# An antibody Fv against ABC-three component system middle component 6

The target is ABC-three component system middle component 6 from Flavobacteriaceae.

Target sequence: MITPTKHQNIVFNPLILGADILFMLRHKELTIEELFQNLKQTKNLDLDIFFDTLTYLWVIESIKIETNKITKTTDVPK

Starting Fv, with heavy (HC) and light (LC) chains each numbered sequentially: VH: QVQLVQSGAEVKKPGASVKVSCKASGYKFRYLSIHWVRQAPGQGLEWIGEFMIFISKPNYNEKFKSKATMTVDTSTNTAYMELSSLRSEDTAVYYCASEPFFYSSDSSGYWGQGTLVTVSS VL: DIQMTQSPSSLSASVGDRVTITCSASSSISSLYWYQQKPGKAPKLLIYDISTLHSGVPSRFSGSGSGTDYTFTISSLQPEDIATYYCQQLDSLPYTFGQGTKVEIK

Here is the predicted structure of the unmutated complex.
């Protein structure tokens, strides 16, 4: 039986969104707004999920957030 | 649009402390950075610091790091700045200002009305 | 710290004049705001991100520049433009202000 929920509530997984963010930052610094606007162009992106994902990446030290500019943490043990 | 309402004027003696409040409304508090700026009488603007709310991270101007302590209360959408060991040189109007992480014309660059702190013996 | 130097410190001009204020940074920046402050009032954002007018700001105000040199222009000065104007860099901590430019009508 095909479940009716397969395609109704497709929500971006924070792990998938986190991987996309880290990929975008692999060679460059981006602002919070630049990240959001680039992801929004190709995804139906919820703002709270986006900020939750940024907070998670920051807590695990995968990114640095010192100002509104975000960089990927390089060569730092987690 | 963001609205910022600050606590009232304070008169203090040297050595005392003061805590200025800044209540935000009209925008989701989590998406704001709250900046603190001072202006001594007849002088220009001086940036004290900011508090990035979504990660609870203060960034202080090093000049003020031993003078000011910034905090927030997300349950009341209120930012606070405490000034310690007040001196007459700390007499100024203290402003809070909102800076969203998105440069929407309706949500950026809003300032509180200012709080005059007067330090006199 | 990035030092922001405004020029001139004050100016006096006639209604309808073009007014230009400059702001020089001690090192290269990429984010700069312009504020208007009237006596006894909080500053008001006019221009963010170098050249973008804030909502409700009249088109006679403009900003430009890059690197270390930035310009704020009032194309036709109006009586209500009497104020002190400040630039602020928001590129690197601490987010320093210029010292201000007081604009008066002759």
């Amino acid at each position: 039986m095909i479940t009716p929920t397969k395609h109704q509530n497709i929500v971006f997984n924070p792990l998938i969104l986190g991987a996309d963010i880290l990929f975008m930052l692999r060679h460059k610094e981006l602002t919070i707004e630049e990240l959001f606007q680039n992801l929004k162009q190709t995804k139906n992106l919820d703002l709270d999920i986006f900020f939750d994902t940024l907070t998670y990446l920051w807590v695990i030290e995968s990114i640095k957030i010192e100002t509104n500019k975000i960089t990927k943490t390089t060569d730092v043990p987690k | 649009q963001v609205q910022l309402v600050q606590s009232g004027a304070e008169v203090k003696k040297p050595g005392a402390s003061v805590k200025v409040s800044c209540k935000a409304s009209g925008y989701k508090f989590r998406y704001l950075s709250i900046h603190w700026v001072r202006q001594a009488p007849g002088q220009g603007l001086e940036w004290i610091g900011e508090f990035m709310i979504f990660i609870s991270k203060p960034n202080y101007n090093e000049k003020f790091k031993s003078k000011a302590t910034m905090t927030v209360d997300t349950s009341t959408n209120t930012a606070y700045m405490e000034l310690s060991s007040l001196r007459s040189e700390d007499t100024a109007v203290y402003y809070c200002a909102s800076e969203p992480f998105f440069y929407s014309s309706d949500s950026s660059g809003y300032w509180g009305q200012g709080t005059l702190v007067t330090v006199s013996s | 710290d990035i030092q922001m130097t405004q020029s001139p410190s004050s100016l006096s001009a006639s209604v309808g004049d073009r007014v230009t204020i400059t702001c020089s940074a001690s090192s290269s920046i990429s984010s700069l705001y312009w504020y208007q402050q009237k006596p006894g009032k909080a500053p008001k954002l006019l221009i963010y991100d170098i050249s973008t007018l804030h909502s409700g700001v009249p088109s006679r105000f403009s900003g430009s520049g890059s690197g270390t040199d930035y310009t704020f222009t009032i194309s036709s000065l109006q009586p209500e433009d009497i104020a002190t104007y400040y630039c602020q860099q928001l590129d690197s901590l601490p987010y320093t202000f210029g010292q201000g430019t007081k604009v008066e009508i002759k």

All structures and binding outcomes described here are computed predictions, not measurements.

## CDR-H2 and the helical face

The first mutant, HC F54H/F101V with LC L93F, ranks far worse than the starting design. Originally, HC F54 in CDR-H2 lies against target I32, F51, L54 and I65, HC F101 in CDR-H3 shares I32 and F51, and LC L93 meets target T67. A polar histidine and a small valine may cover this hydrophobic patch poorly, but the mutant has no reliable modelled orientation to confirm it.

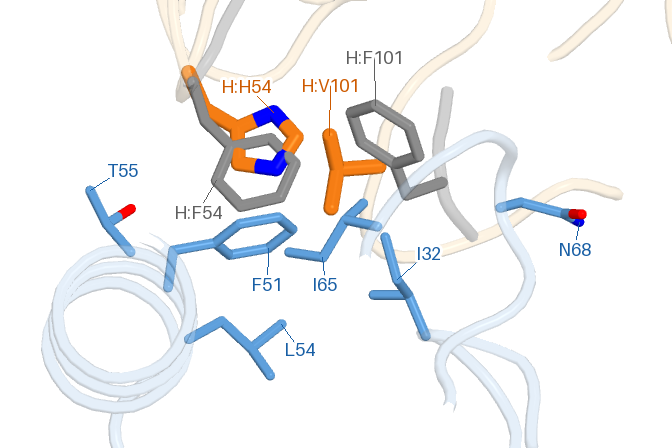
HC F54H/F101V laid onto the earlier pose, with old side chains in gray, new ones in orange and target residues, including I32, F51 and L54, in blue. The close-ups each come from a single predicted structure, whose polar contacts are dashed; the text counts only contacts that most of the models share.

HC E50S/I55A/K57L, all in CDR-H2, is a much poorer predicted binder. HC I55 rests on target T55, W58 and I65, whereas alanine only grazes T55 and W58. HC L57 settles against W58, but HC S50 gives up a faint contact with target E66, and the hydrogen bond from HC N59 to the E66 backbone disappears. Lost nonpolar coverage is a plausible cause.

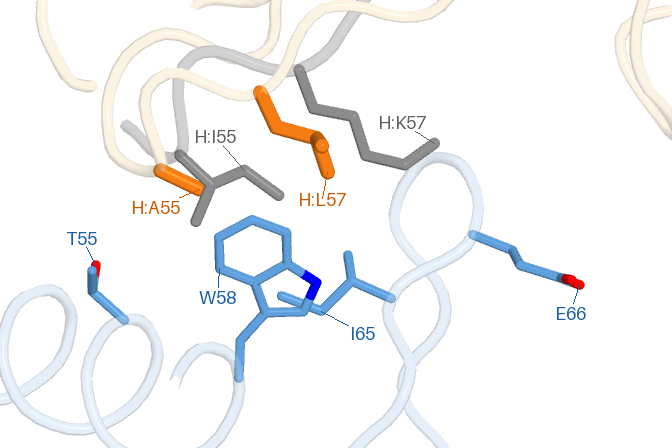
HC I55A/K57L beside target T55, W58, I65 and E66.

HC M52P/I55F/Y103H is predicted to be strongly deleterious, and its placement is uncertain. Proline replaces a methionine that covers target I65 and T67, and could distort CDR-H2, while phenylalanine may be too bulky beside target W58. HC Y103 had only brushed target E33.

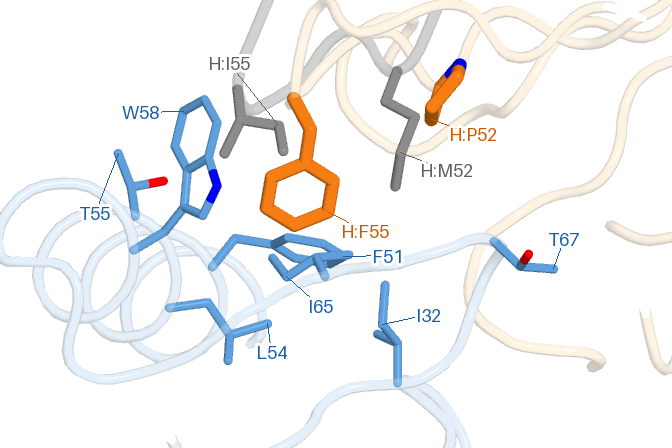
HC M52P/I55F near target T55, W58, I65 and T67.

HC Y31F/F54Y with LC L93R is expected to be a far weaker binder. HC Y31 in CDR-H1 contacts target L47 and F51 and hydrogen-bonds to D48. The mutant removes its hydroxyl, adds one at the hydrophobic HC 54 site and brings a charge near target T67. Without a dependable model, these effects cannot be separated.

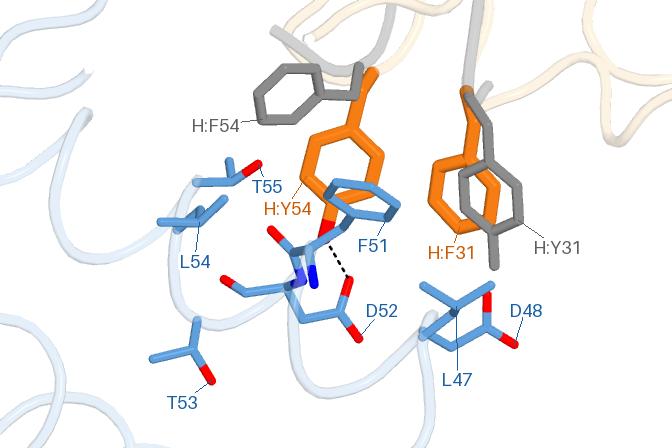
HC Y31F/F54Y with target L47, D48, F51 and L54.

HC F54Y/N59W/F102M also ranks far worse and finds no clear binding mode. Besides the added hydroxyl, it introduces a large ring where HC N59 bonds to the target E66 backbone, and removes the CDR-H3 ring that spans target E33, F36, L47 and F51.

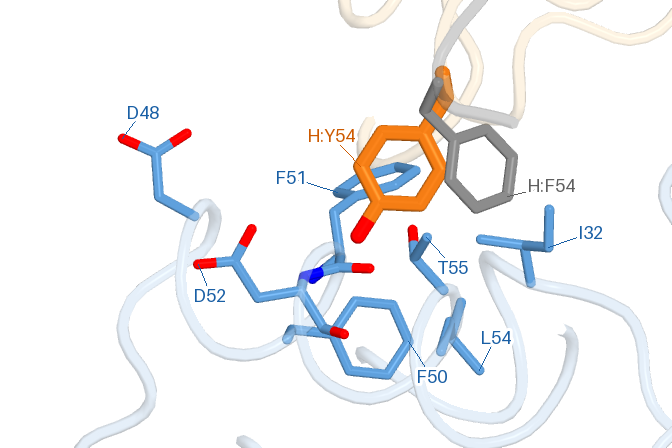
HC F54Y laid onto the earlier pose, near target I32, F51 and L54.

For HC E50D/I55S/F102G, the prediction is again strongly deleterious. No trustworthy complex emerges, perhaps because serine and glycine strip nonpolar bulk from the sites at target W58 and F36. The shortened HC E50 had little contact to lose.

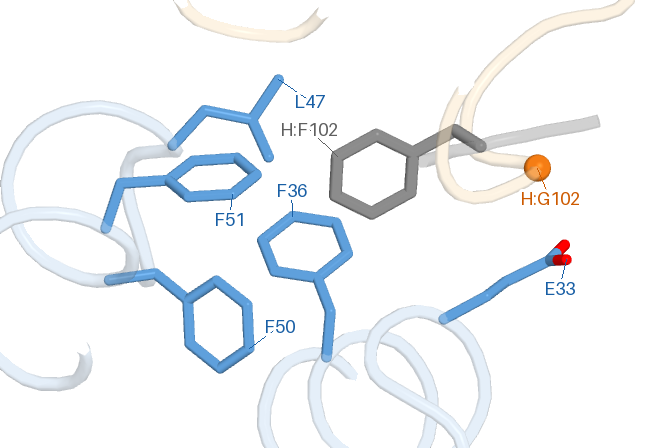
HC F102G facing target E33, F36, L47 and F51.

## CDR-H1, CDR-L3 and the charged edges

HC K28R/Y31W with LC S30I is a poorer predicted binder. Arginine keeps the salt bridge to target D48, and LC position 30 still only skims target K69. Tryptophan retains the contacts with target L47 and F51 but loses the hydrogen bond to D48, which may explain the decline.

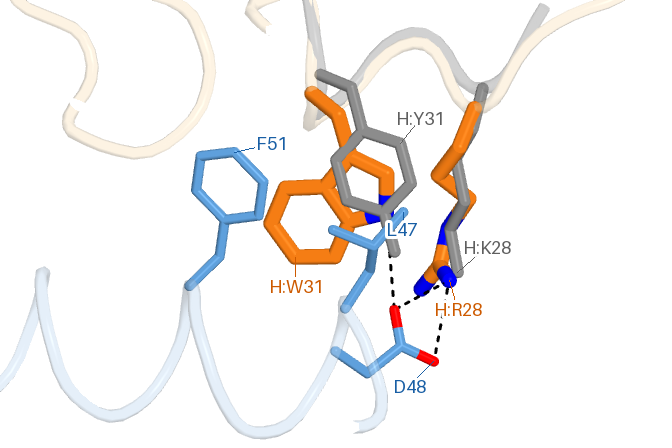
HC K28R/Y31W beside target L47, D48 and F51.

HC I55Y/F102W with LC D91H is expected to be a much weaker binder. Both HC substitutions enlarge side chains that already fit against the target, and histidine removes the CDR-L3 charge that pairs with target K69. The new contacts cannot be modelled with confidence.

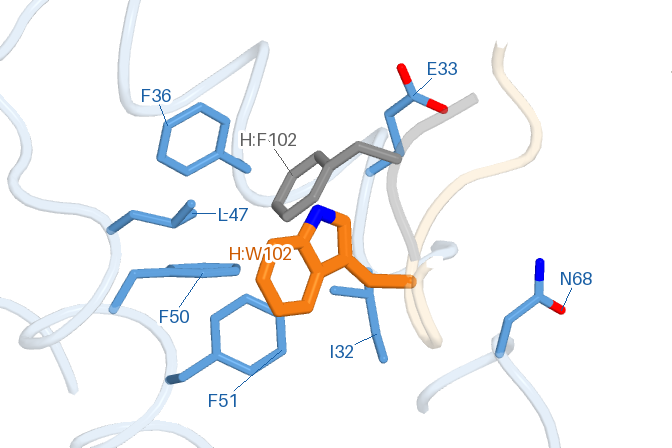
HC F102W laid onto the earlier pose, among target E33, F36, L47 and F51.

HC F54Y with LC D91F/L93F ranks far worse, again without a settled orientation. It gives up the acid facing target K69, adds bulk near T67 and repeats the hydroxyl at the hydrophobic patch. The starting Fv remains the working design.

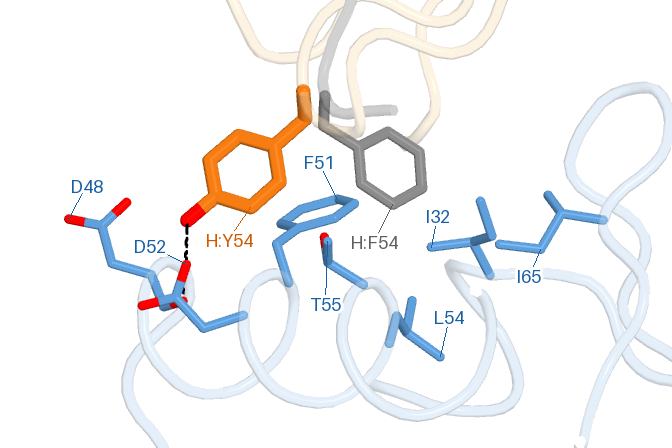
HC F54Y near target I32, F51, L54 and I65.

## Target E33 and the T67 loop

HC M52L/Y103S with LC Y95L is predicted to be beneficial and becomes the working design. HC L52 keeps the contacts with target I65 and T67. HC S103 hydrogen-bonds to target E33 through both backbone and side chain, where tyrosine hardly reached it. LC L95 and L93 withdraw from T67, and HC E50 now lies against that threonine, bonding to its side chain and backbone. These polar contacts may outweigh the loss of the HC N59 bond to target E66, although no substitution is tested alone.

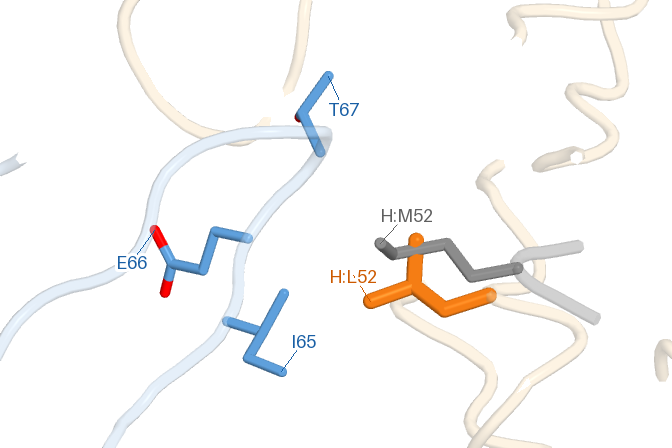
HC M52L beside target I65, E66 and T67.

Adding HC P100I/F101L and LC I50T gives a better predicted binder, and all three are carried forward. HC L101 holds target I32 and F51 but drops the contact phenylalanine had made with N68. Neither HC 100 nor LC 50 steadily touches the target, before or after. HC S104 now makes backbone and side-chain hydrogen bonds to target E33, while HC S103 loses its backbone bond and HC F102 leaves that glutamate. Removing the proline may let CDR-H3 settle differently.

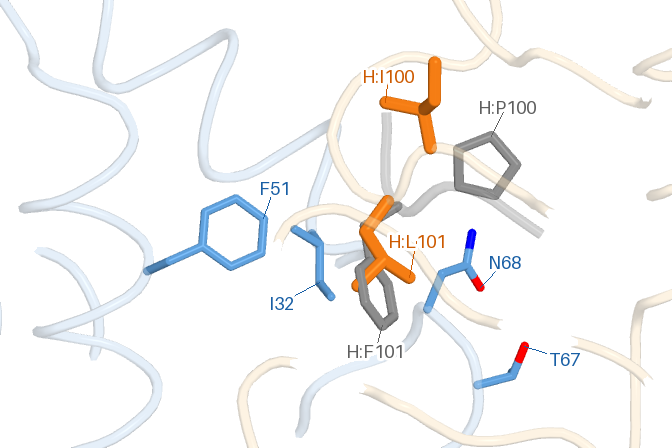
HC P100I/F101L near target I32, F51, T67 and N68.

## The hydrophobic patch and the rim at target W58

HC L52F/F54Y/K57V is expected to be a far weaker binder than the new working design. It enlarges the residue on target T67, shortens the one lying along W58 and again places tyrosine at HC 54. Crowding is possible, but the complex is too uncertain to show it.

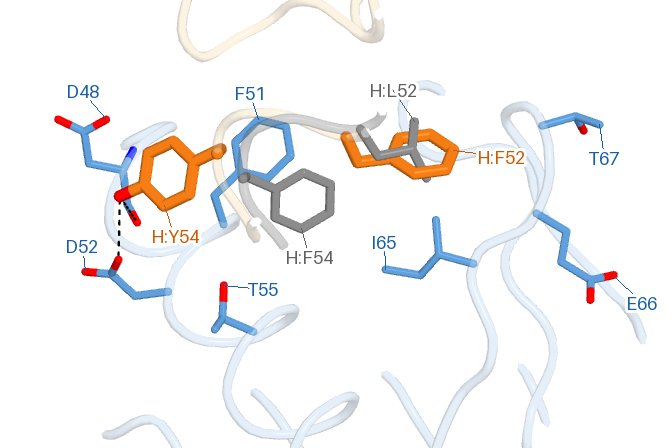
HC L52F/F54Y near target F51, T55, I65 and T67.

HC K57Q/F102V/D106G is predicted to be neutral and is not retained. Valine still reaches target F36, L47 and F51, so that site seems not to require a ring. Glutamine stays against target W58 and adds hydrogen bonds to it and to the I65 backbone, possibly offsetting side-chain bonds lost from HC E50 to T67 and from HC S104 to E33. HC 106 remains out of steady contact.

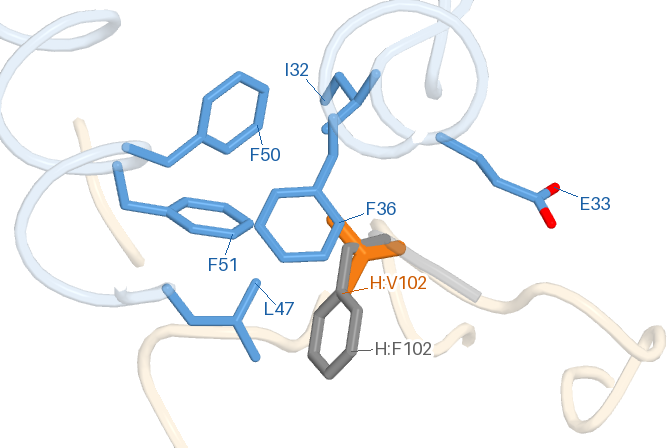
HC F102V against target F36, L47 and F51.

HC K28P/I55L/N59S ranks about the same, leaving the working design unchanged. Leucine preserves the contacts with target T55, W58 and I65, and serine removes only glancing ones with E66 and T67. HC K57 gains a bond to the target I65 backbone as HC F54 loses touch with that residue. Proline abolishes the HC K28 salt bridge to target D48, which therefore appears dispensable in this combination.

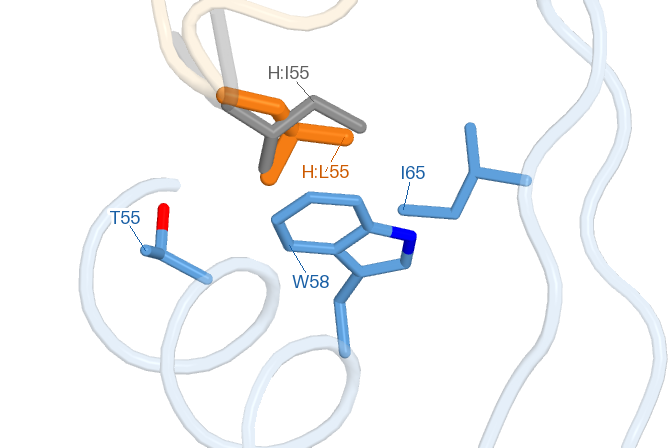
HC I55L beside target T55, W58 and I65.

HC K28R/F54I/S103R is a far poorer predicted binder. The salt bridge to target D48 survives, but HC I54 keeps only F51, losing I32, L54 and I65. HC R103 turns from target E33 to T67 and N68, the HC S104 side chain releases E33, and HC I55 and K57 lose T55 and W58 respectively. Hydrophobicity alone thus seems insufficient at HC 54, though the arginine at HC 103 may share responsibility.

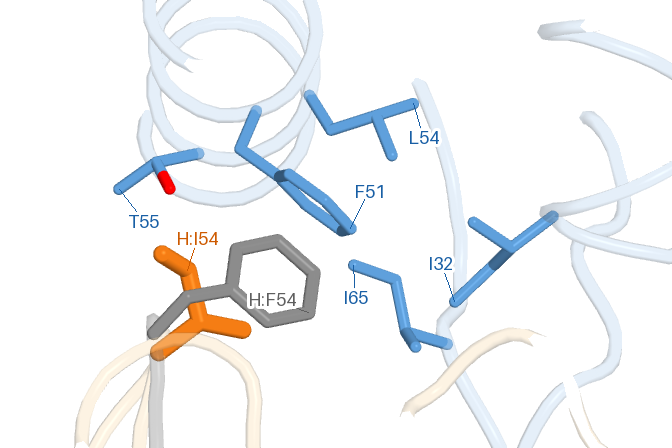
HC F54I among target I32, F51, L54 and I65.

HC I55M/K57F/S104N ranks worse. Methionine and phenylalanine maintain their predecessors' contacts around target W58, but asparagine trades the hydrogen bonds to E33 for a faint approach to N68. HC F102 also loses target F36, and the HC grip on T67 loosens as LC L93 and L95 return to it. The missing E33 bonds are a plausible contributor.

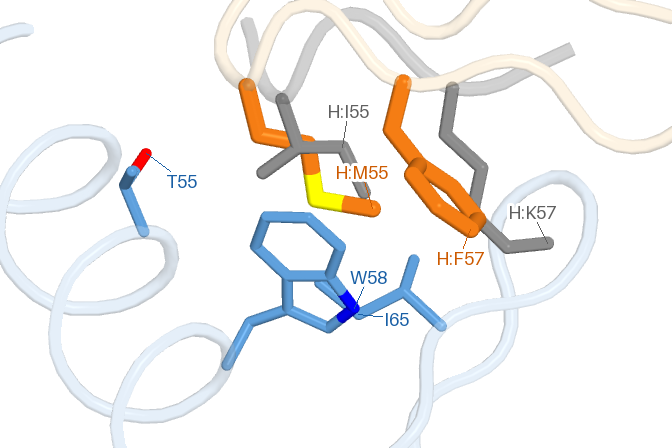
HC I55M/K57F beside target T55, W58 and I65.

HC F54P/I55H/K57Q is predicted to be strongly deleterious and yields no credible complex. Glutamine was tolerated earlier, so the likelier causes are the loss of the ring over target F51 and a polar histidine facing T55, W58 and I65.

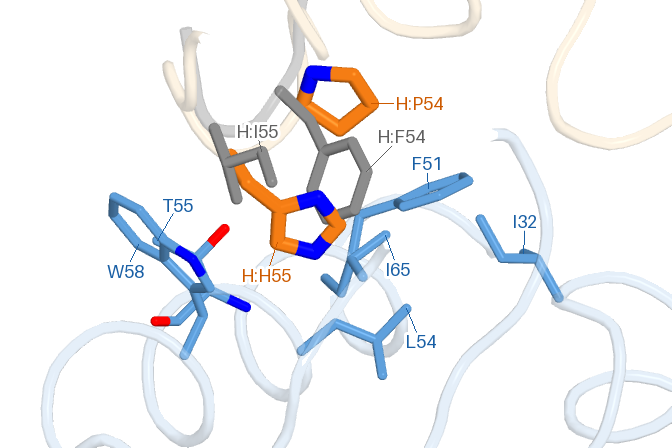
HC F54P/I55H near target F51, L54, T55, W58 and I65.

## The complete interface

The best design carries HC M52L/P100I/F101L/Y103S and LC I50T/Y95L. It ranks far better than the start, and its interface is predicted with confidence.

Final sequence: VH: QVQLVQSGAEVKKPGASVKVSCKASGYKFRYLSIHWVRQAPGQGLEWIGEFLIFISKPNYNEKFKSKATMTVDTSTNTAYMELSSLRSEDTAVYYCASEILFSSSDSSGYWGQGTLVTVSS VL: DIQMTQSPSSLSASVGDRVTITCSASSSISSLYWYQQKPGKAPKLLIYDTSTLHSGVPSRFSGSGSGTDYTFTISSLQPEDIATYYCQQLDSLPLTFGQGTKVEIK

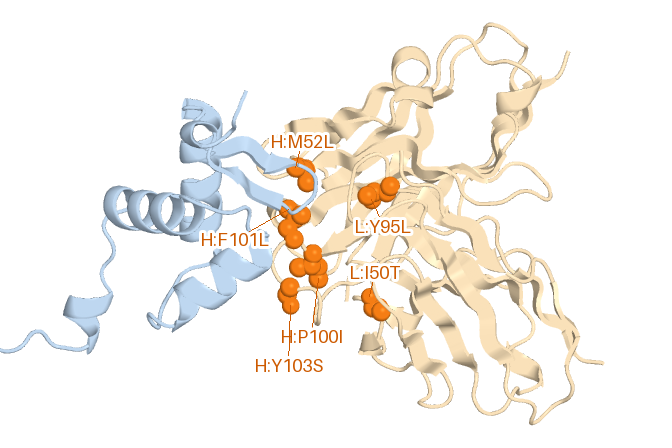
The final complex, with the target in pale blue, the binder in pale orange and side chains that differ from the start as orange spheres.

The predictions favor close nonpolar coverage of the target's helical face. Phenylalanine at HC 54 spans target I32, F51, L54 and I65, and every mutant replacing it ranks far worse, although always with other substitutions. Around it, the models favor leucine at HC 101, phenylalanine or valine at HC 102, and isoleucine or leucine at HC 55 against target T55, W58 and I65.

At the edges, they favor serine at HC 104 for target E33, glutamate at HC 50 with leucine at HC 52 for T67, and lysine or glutamine at HC 57 along W58. Tyrosine at HC 31 and arginine at HC 30 engage the acidic edge at target D48, the arginine also reaching D52, while LC D91 now holds K69 through a backbone hydrogen bond. The predictions argue against a hydroxyl or loss of the phenyl ring at HC 54, against very small or aromatic residues at HC 55, and against glycine, methionine or tryptophan at HC 102.